Student: The target is the ferric uptake regulation protein: MENKIFQNFLEKKGLKLTKERIAVLKEVFSFHDHFEPERLYLRIKNSDSKASRASVYRTLNLLVESGLVEKVTRTEKSNVYEHTFGHSHHDHMICDRCGSITEFYSEKLENLQKEICRSNGFDGKSHTLEIRGYCNKCKKIK

The starting minibinder is: SLRELLRRQVLAAAEIMLERGFSPREVARLGRALLRELENAIPRLTPEEGRDESGRPYYIMRLTVSASTGDRRIELRFTLIFYMSDAAARQ

Predicted structure:
């Protein structure tokens, strides 16, 4: 399913689903949690793929544009990524100072999201909540 | 209503803040500030539209509210991806 979605996205931009882009897509969807771009590159490098670092980063950005990958900014200078399909849903609490990410699940929040959809005639397919701020170690007045 | 359900979302997030070490006083102050910001943000909600593989439109609602008190800052980012039902789409 993700291959088809990405191929359709690329075709709309006049691009092709190359062997290198397939390798990136495949490796991205092998992660079960967040990943850093350099970790993704190292796994692709170790997998007999010939994708360059630049090609990996460009394909990752295309995946973000397509909606298949979400960019989760830990700090202004540090990002992690997560694909949007096939996971158990978790929300994120993120410290803007140290970049720590804590995943959480709240059945109460899940039920509220479902109620919003039901009450307003929405057929909800995906939802996220991010709580960002300063953790107890890093709290600051902005 | 959507407004009331979003208010309940902010309150549920406040419960999570308590679990993660915010003091009750911090949560009360931040919660009130977040609810004020929510009231200001709701009239400006503009869902983004996309199309799936079959050409059916889907919508992305993004809402961000933030507040600060003392040494604490909090920002809530809500994203909902949805289709409208046939009845709602005709409205």
């Amino acid at each position: 399913m993700e291959n088809k979605i990405f191929q359709n996205f690329l075709e709309k931009k006049g691009l092709k689903l190359t062997k290198e882009r397939i390798a990136v897509l495949k490796e991205v969807f092998s992660f079960h949690d967040h990943f850093e771009p350099e970790r993704l590159y190292l796994r692709i490098k170790n997998s007999d793929s010939k994708a360059s670092r630049a090609s990996v980063y460009r394909t990752l950005n295309l995946l973000v544009e397509s909606g298949l990958v979400e960019k989760v900014t830990r700090t202004e200078k540090s990002n992690v990524y997560e694909h949007t399909f096939g996971h158990s849903h978790h929300d994120h609490m993120i410290c803007d100072r140290c970049g720590s990410i804590t995943e959480f699940y709240s059945e109460k929040l899940e039920n509220l999201q479902k109620e919003i959809c039901r009450s307003n005639g929405f057929d909800g397919k995906s939802h996220t909540l991010e709580i960002r701020g300063y953790c107890n170690k890093c709290k600051k007045i902005k | 209503s959507l407004r009331e359900l979003l208010r309940r979302q902010v309150l549920a997030a406040a419960e999570i803040m308590l679990e993660r070490g915010f003091s009750p006083r911090e949560v009360a102050r931040l919660g009130r500030a977040l609810l004020r910001e929510l009231e200001n943000a709701i009239p400006r909600l503009t869902p983004e539209e996309g199309r799936d593989e079959s050409g059916r439109p889907y919508y992305i609602m993004r809402l961000t509210v933030s507040a600060s008190t003392g040494d604490r800052r909090i920002e809530l980012r809500f994203t909902l991806i949805f289709y409208m039902s046939d009845a709602a789409a005709r409205q």

All structures and effects here come from computational prediction, not from measurement.

What does mutating binder arginine 73 to glycine do to affinity?

Tutor: It is predicted to lower it. Neither design docks convincingly, so contacts cannot say why. Position 73 lies in the binder's third strand, which flexible glycine may destabilize.

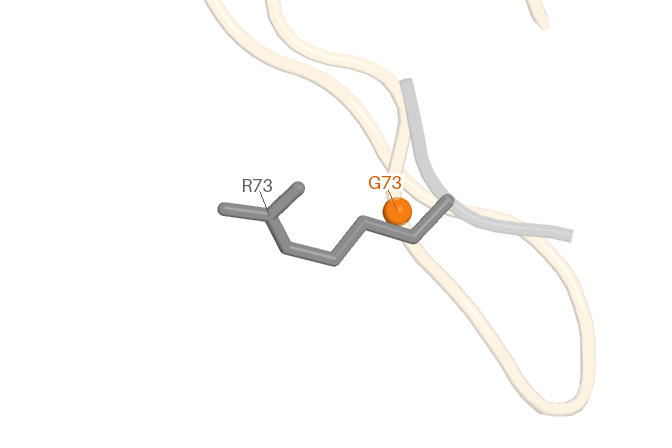
Arginine 73 to glycine, with the old binder overlaid on the new pose, the old side chain gray, the new residue orange and no target residue (blue in close-ups) near enough to draw. Only one of the repeated predictions is pictured each time, with dashes for its possible hydrogen bonds; a bond that most other predictions lack is treated as absent in the text.

Student: What happens to binding with glutamine 9 to serine?

Tutor: Predicted binding deteriorates. Both poses are uncertain, but serine would reach less far from the binder's first helix to pack or hydrogen-bond.

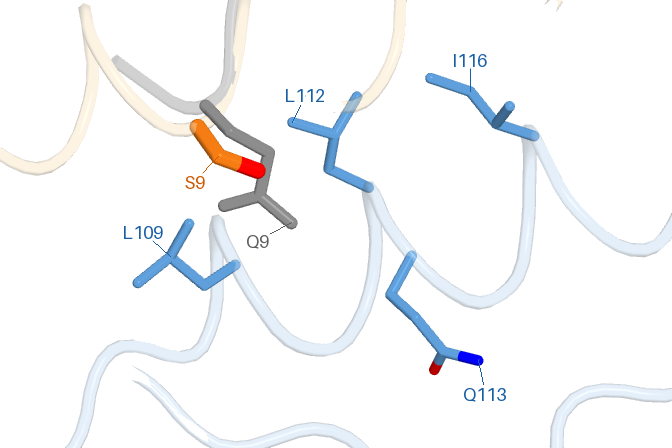
Glutamine 9 to serine, with target Leu109, Leu112, Gln113 and Ile116.

Student: Which binds more tightly, the phenylalanine 82 to arginine design or the baseline?

Tutor: The baseline is expected to. Neither has a dependable pose, though trading an aromatic ring on the third strand for a charge could cost hydrophobic packing.

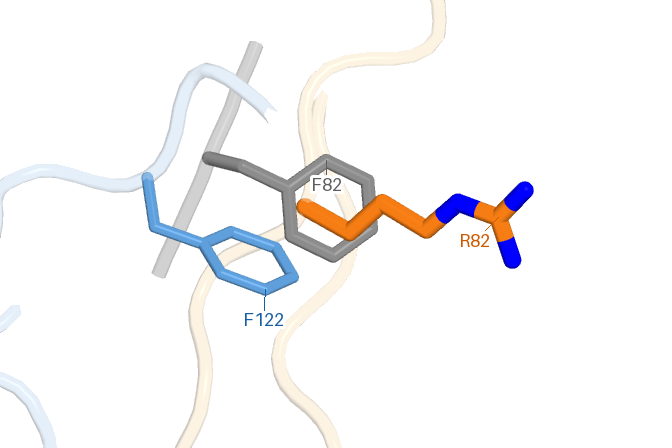
Phenylalanine 82 to arginine, overlaid on the new pose, with target Phe122.

Student: How should glutamate 75 to arginine affect complex formation?

Tutor: It is predicted to be disfavored. The mutation reverses a charge on the third strand, but there are no reliable contacts to explain the loss.

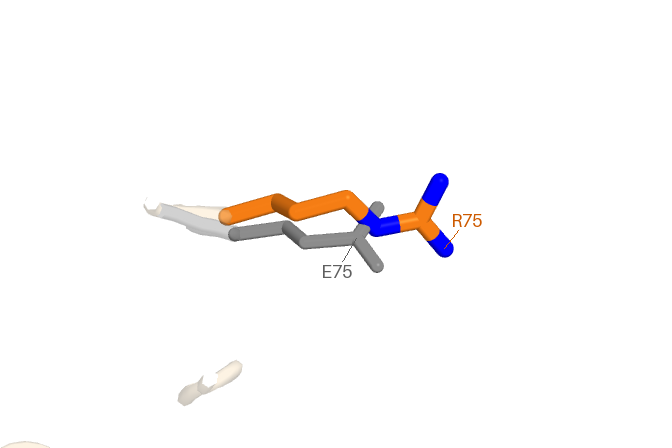
Glutamate 75 to arginine, overlaid on the new pose, with no target residue close enough to draw.

Student: What does alanine 12 to serine do to affinity?

Tutor: It lowers the computed affinity. Docking is unresolved for both, although serine generally suits helices less well than alanine and may loosen the first one.

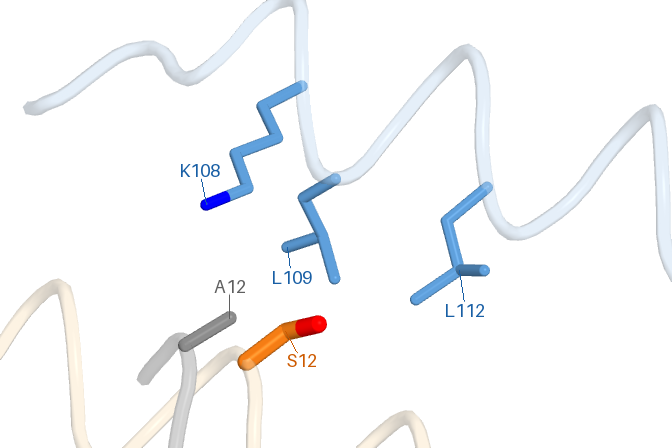
Alanine 12 to serine, with target Lys108, Leu109 and Leu112.

Student: What happens when the binder carries arginine 72 to isoleucine?

Tutor: Binding is expected to weaken. This third-strand side chain loses its charge and hydrogen-bond donors, which may matter, but neither pose is trustworthy.

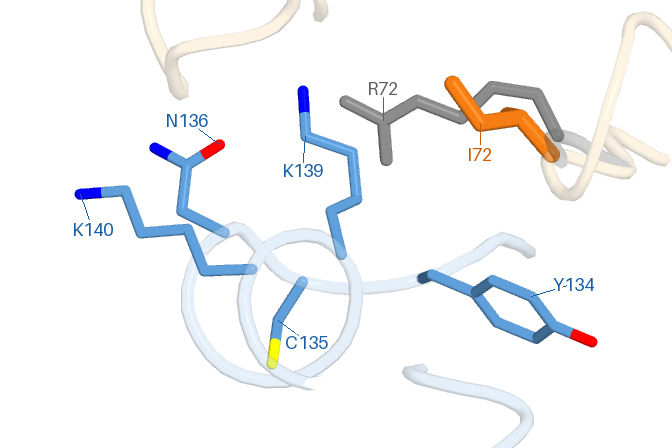
Arginine 72 to isoleucine, with target Tyr134, Asn136 and Lys139.

Student: Compare phenylalanine 78 to isoleucine with the baseline: which binds more tightly?

Tutor: The baseline, by prediction. Placement is uncertain for both; perhaps the smaller, branched side chain gives the third strand too little packing surface.

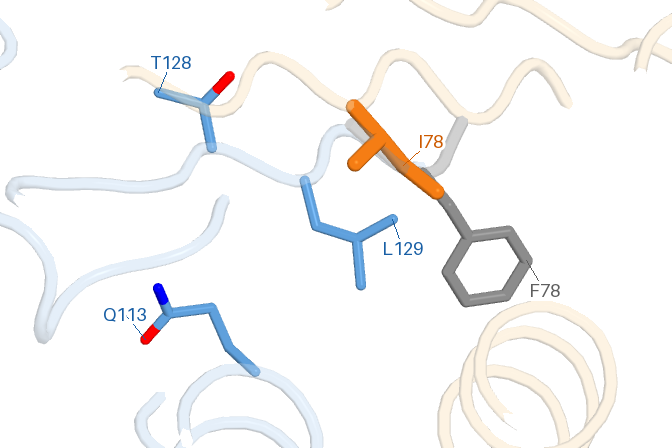
Phenylalanine 78 to isoleucine, with target Gln113, Thr128 and Leu129.

Student: What is the forecast for isoleucine 16 to tryptophan?

Tutor: Complex formation is predicted to suffer. A bulky double ring may not fit here on the first helix, though without a settled pose that is conjecture.

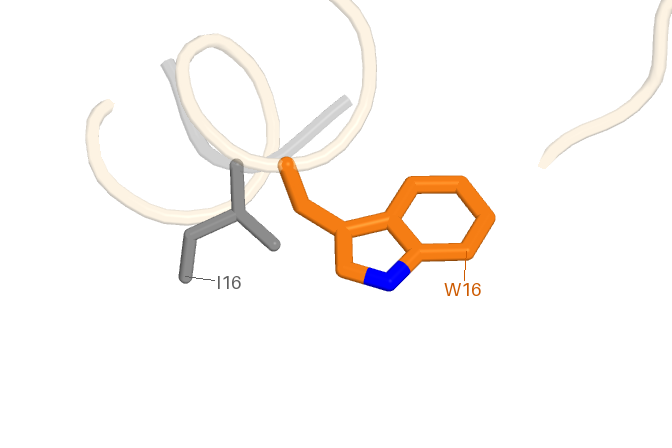
Isoleucine 16 to tryptophan, overlaid on the new pose, with no target residue close enough to draw.

Student: Does threonine 79 to histidine change affinity?

Tutor: Modelled affinity falls. Neither design yields dependable contacts, but threonine favors strands, so its loss might unsettle the third one.

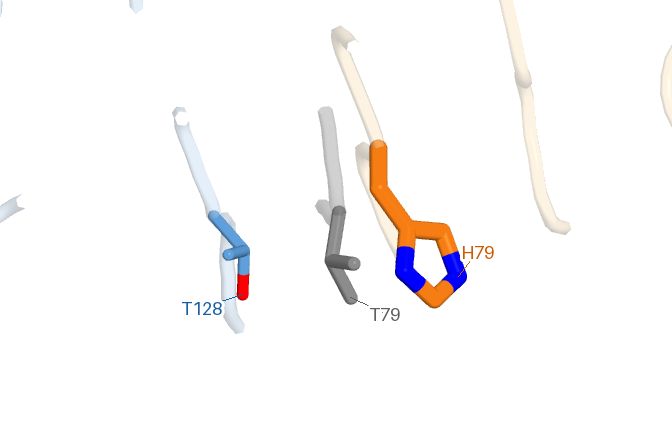
Threonine 79 to histidine, with target Thr128.

Student: What happens to binding with alanine 13 to tryptophan?

Tutor: It is predicted to worsen. Both placements are doubtful; the much larger side chain could crowd the first helix's surroundings.

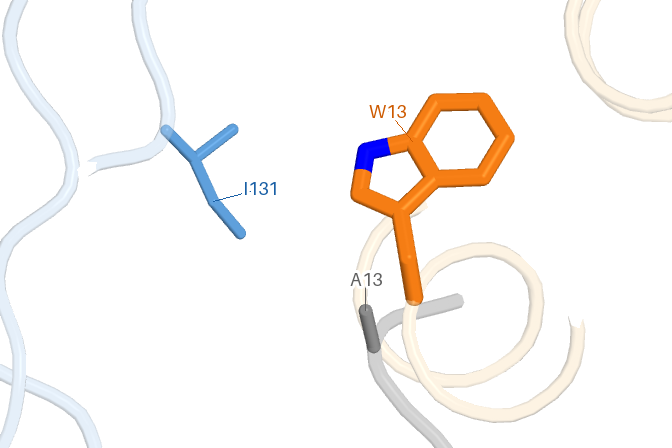
Alanine 13 to tryptophan, with target Ile131.

Student: Which holds the target better, leucine 5 to lysine or the baseline?

Tutor: The predictions favor the baseline, still the starting sequence. Lysine puts a charge at a hydrophobic first-helix position, a plausible cost that the uncertain poses cannot confirm.

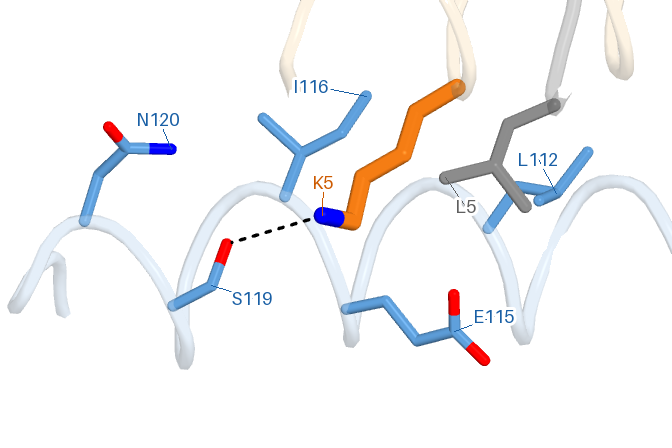
Leucine 5 to lysine, with target Leu112, Glu115 and Ile116.

Student: How should phenylalanine 78 to tryptophan affect complex formation?

Tutor: It is predicted to be favored, and this design becomes the baseline. With phenylalanine the binder has no convincing placement; now it docks, with Trp78 on its third strand resting against Ile116 in a target helix. Since isoleucine fares worse here, a broad aromatic surface seems to suit this hydrophobic patch.

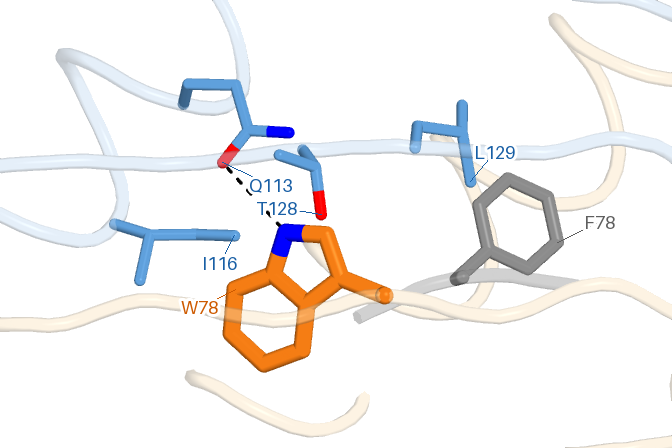
Phenylalanine 78 to tryptophan, with target Gln113, Ile116, Thr128 and Leu129.

Student: What does glutamate 15 to aspartate do to affinity?

Tutor: Nothing meaningful; predicted affinity holds steady. Either acid forms a salt bridge from the first helix to target Lys108, suggesting that the shorter reach suffices. Binder Arg62 also gains a hydrogen bond to the backbone of target Glu65, without evident benefit. The baseline keeps glutamate.

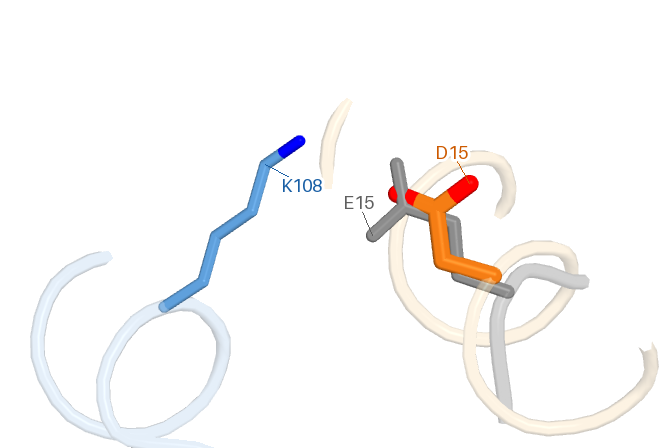
Glutamate 15 to aspartate, with target Lys108.

Student: What happens when the binder carries leucine 80 to alanine?

Tutor: Binding is expected to deteriorate. Leu80, on the third strand, nestles against target Cys117 and Phe122, whereas the alanine design loses its reliable pose. A methyl group is probably too short to cover these nonpolar residues, and leucine stays.

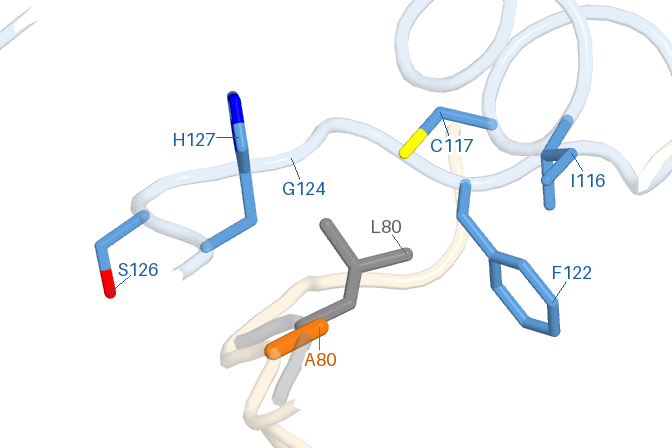
Leucine 80 to alanine, with target Ile116, Cys117 and Phe122.

Student: Compare isoleucine 74 to valine with the baseline: which binds more tightly?

Tutor: The valine design is predicted to, and it becomes the baseline. On the third strand, Ile74 packs against target Ile131, while Val74 only grazes Ile131, Arg132 and Gly133. Elsewhere, binder Glu15 gains packing against target Lys108, and binder Asp52 loses contact with target Met1. Valine may let the binder settle differently while preserving the strand, but the contacts do not clearly explain the gain.

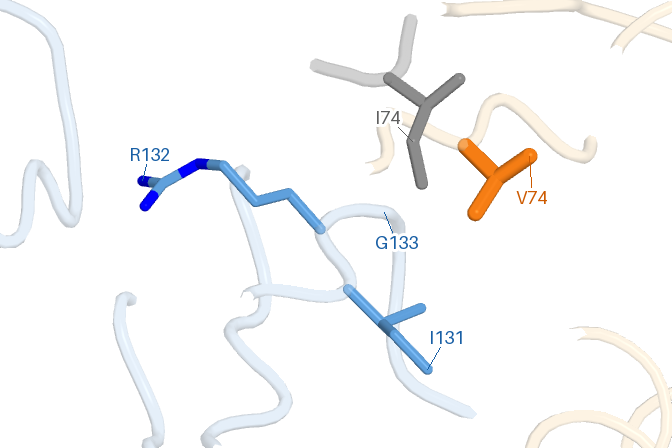
Isoleucine 74 to valine, with target Ile131, Arg132 and Gly133.

Student: What is the forecast for arginine 20 to histidine?

Tutor: Complex formation is predicted to improve, and the mutation is kept. Both residues lie against target Met93 from the loop after the binder's first helix. A compact, mostly neutral ring may suit methionine better than a long, charged chain, though the unchanged contact leaves the reason open.

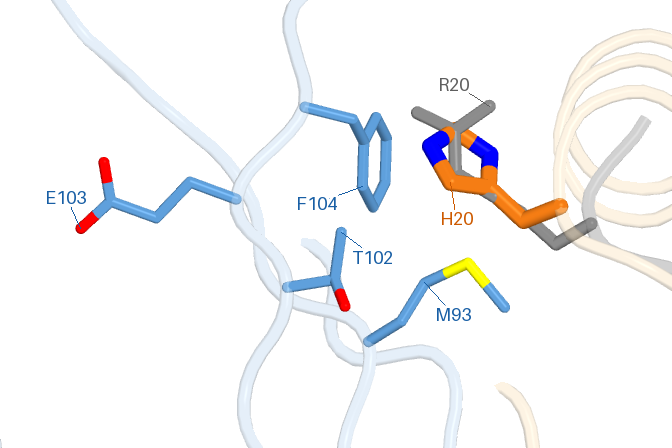
Arginine 20 to histidine, with target Met93, Thr102 and Phe104.

Student: Which design comes out best overall?

Tutor: The one combining Trp78, Val74 and His20: SLRELLRRQVLAAAEIMLEHGFSPREVARLGRALLRELENAIPRLTPEEGRDESGRPYYIMRLTVSASTGDRRVELRWTLIFYMSDAAARQ

It is predicted to bind far better than the start, with moderate confidence in its interface.

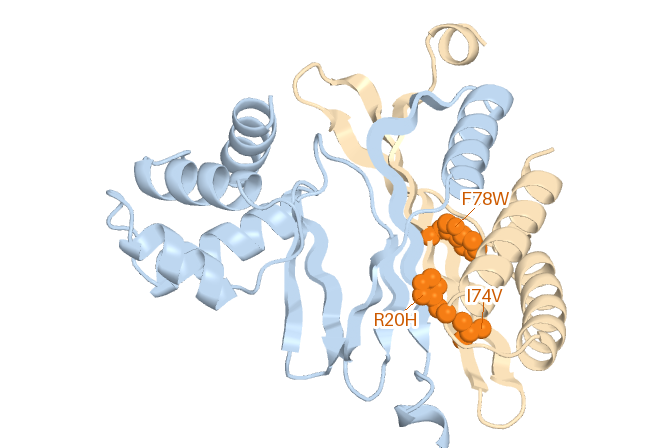
The whole final complex, with the target pale blue, the binder pale orange and the mutated side chains as orange spheres.

Student: What does this target want from a binder?

Tutor: The predictions favor a strand that pairs with the target's own. Binder Glu75, Arg77, Thr79, Ile81 and Tyr83 form backbone hydrogen bonds along the target stretch from Arg132 to Asp123. Between them, hydrophobic side chains do the packing: in the final model, binder Leu76 meets target Ile131, Trp78 now meets Leu129, and Leu80, Phe82 and Met84 gather around Phe122.

They also favor a first helix that covers the target's helix. Binder Leu2 and Leu5 touch target Ile116, Gln9 hydrogen-bonds to Gln113, and small Ala12 fits against Lys108 and Leu109. Either acid at binder position 15 pairs with target Lys108. Further along, binder Ile16 meets target Phe104 and Ile131, and His20 meets Met93.

Polar contacts complete the interface: binder Arg72 hydrogen-bonds to target Asn136 and the Tyr134 backbone, while binder Arg73 and Glu26 form salt bridges with target Asp96 and Lys139, respectively.

The predicted preferences are therefore a large aromatic at binder position 78, leucine over alanine at 80, and compact valine and histidine at 74 and 20. More tentatively, because those poses are uncertain, the predictions argue against positive charges at 5, 75 and 82, tryptophan at 13 and 16, serine at 9 and 12, histidine at 79, and giving up the arginines at 72 and 73.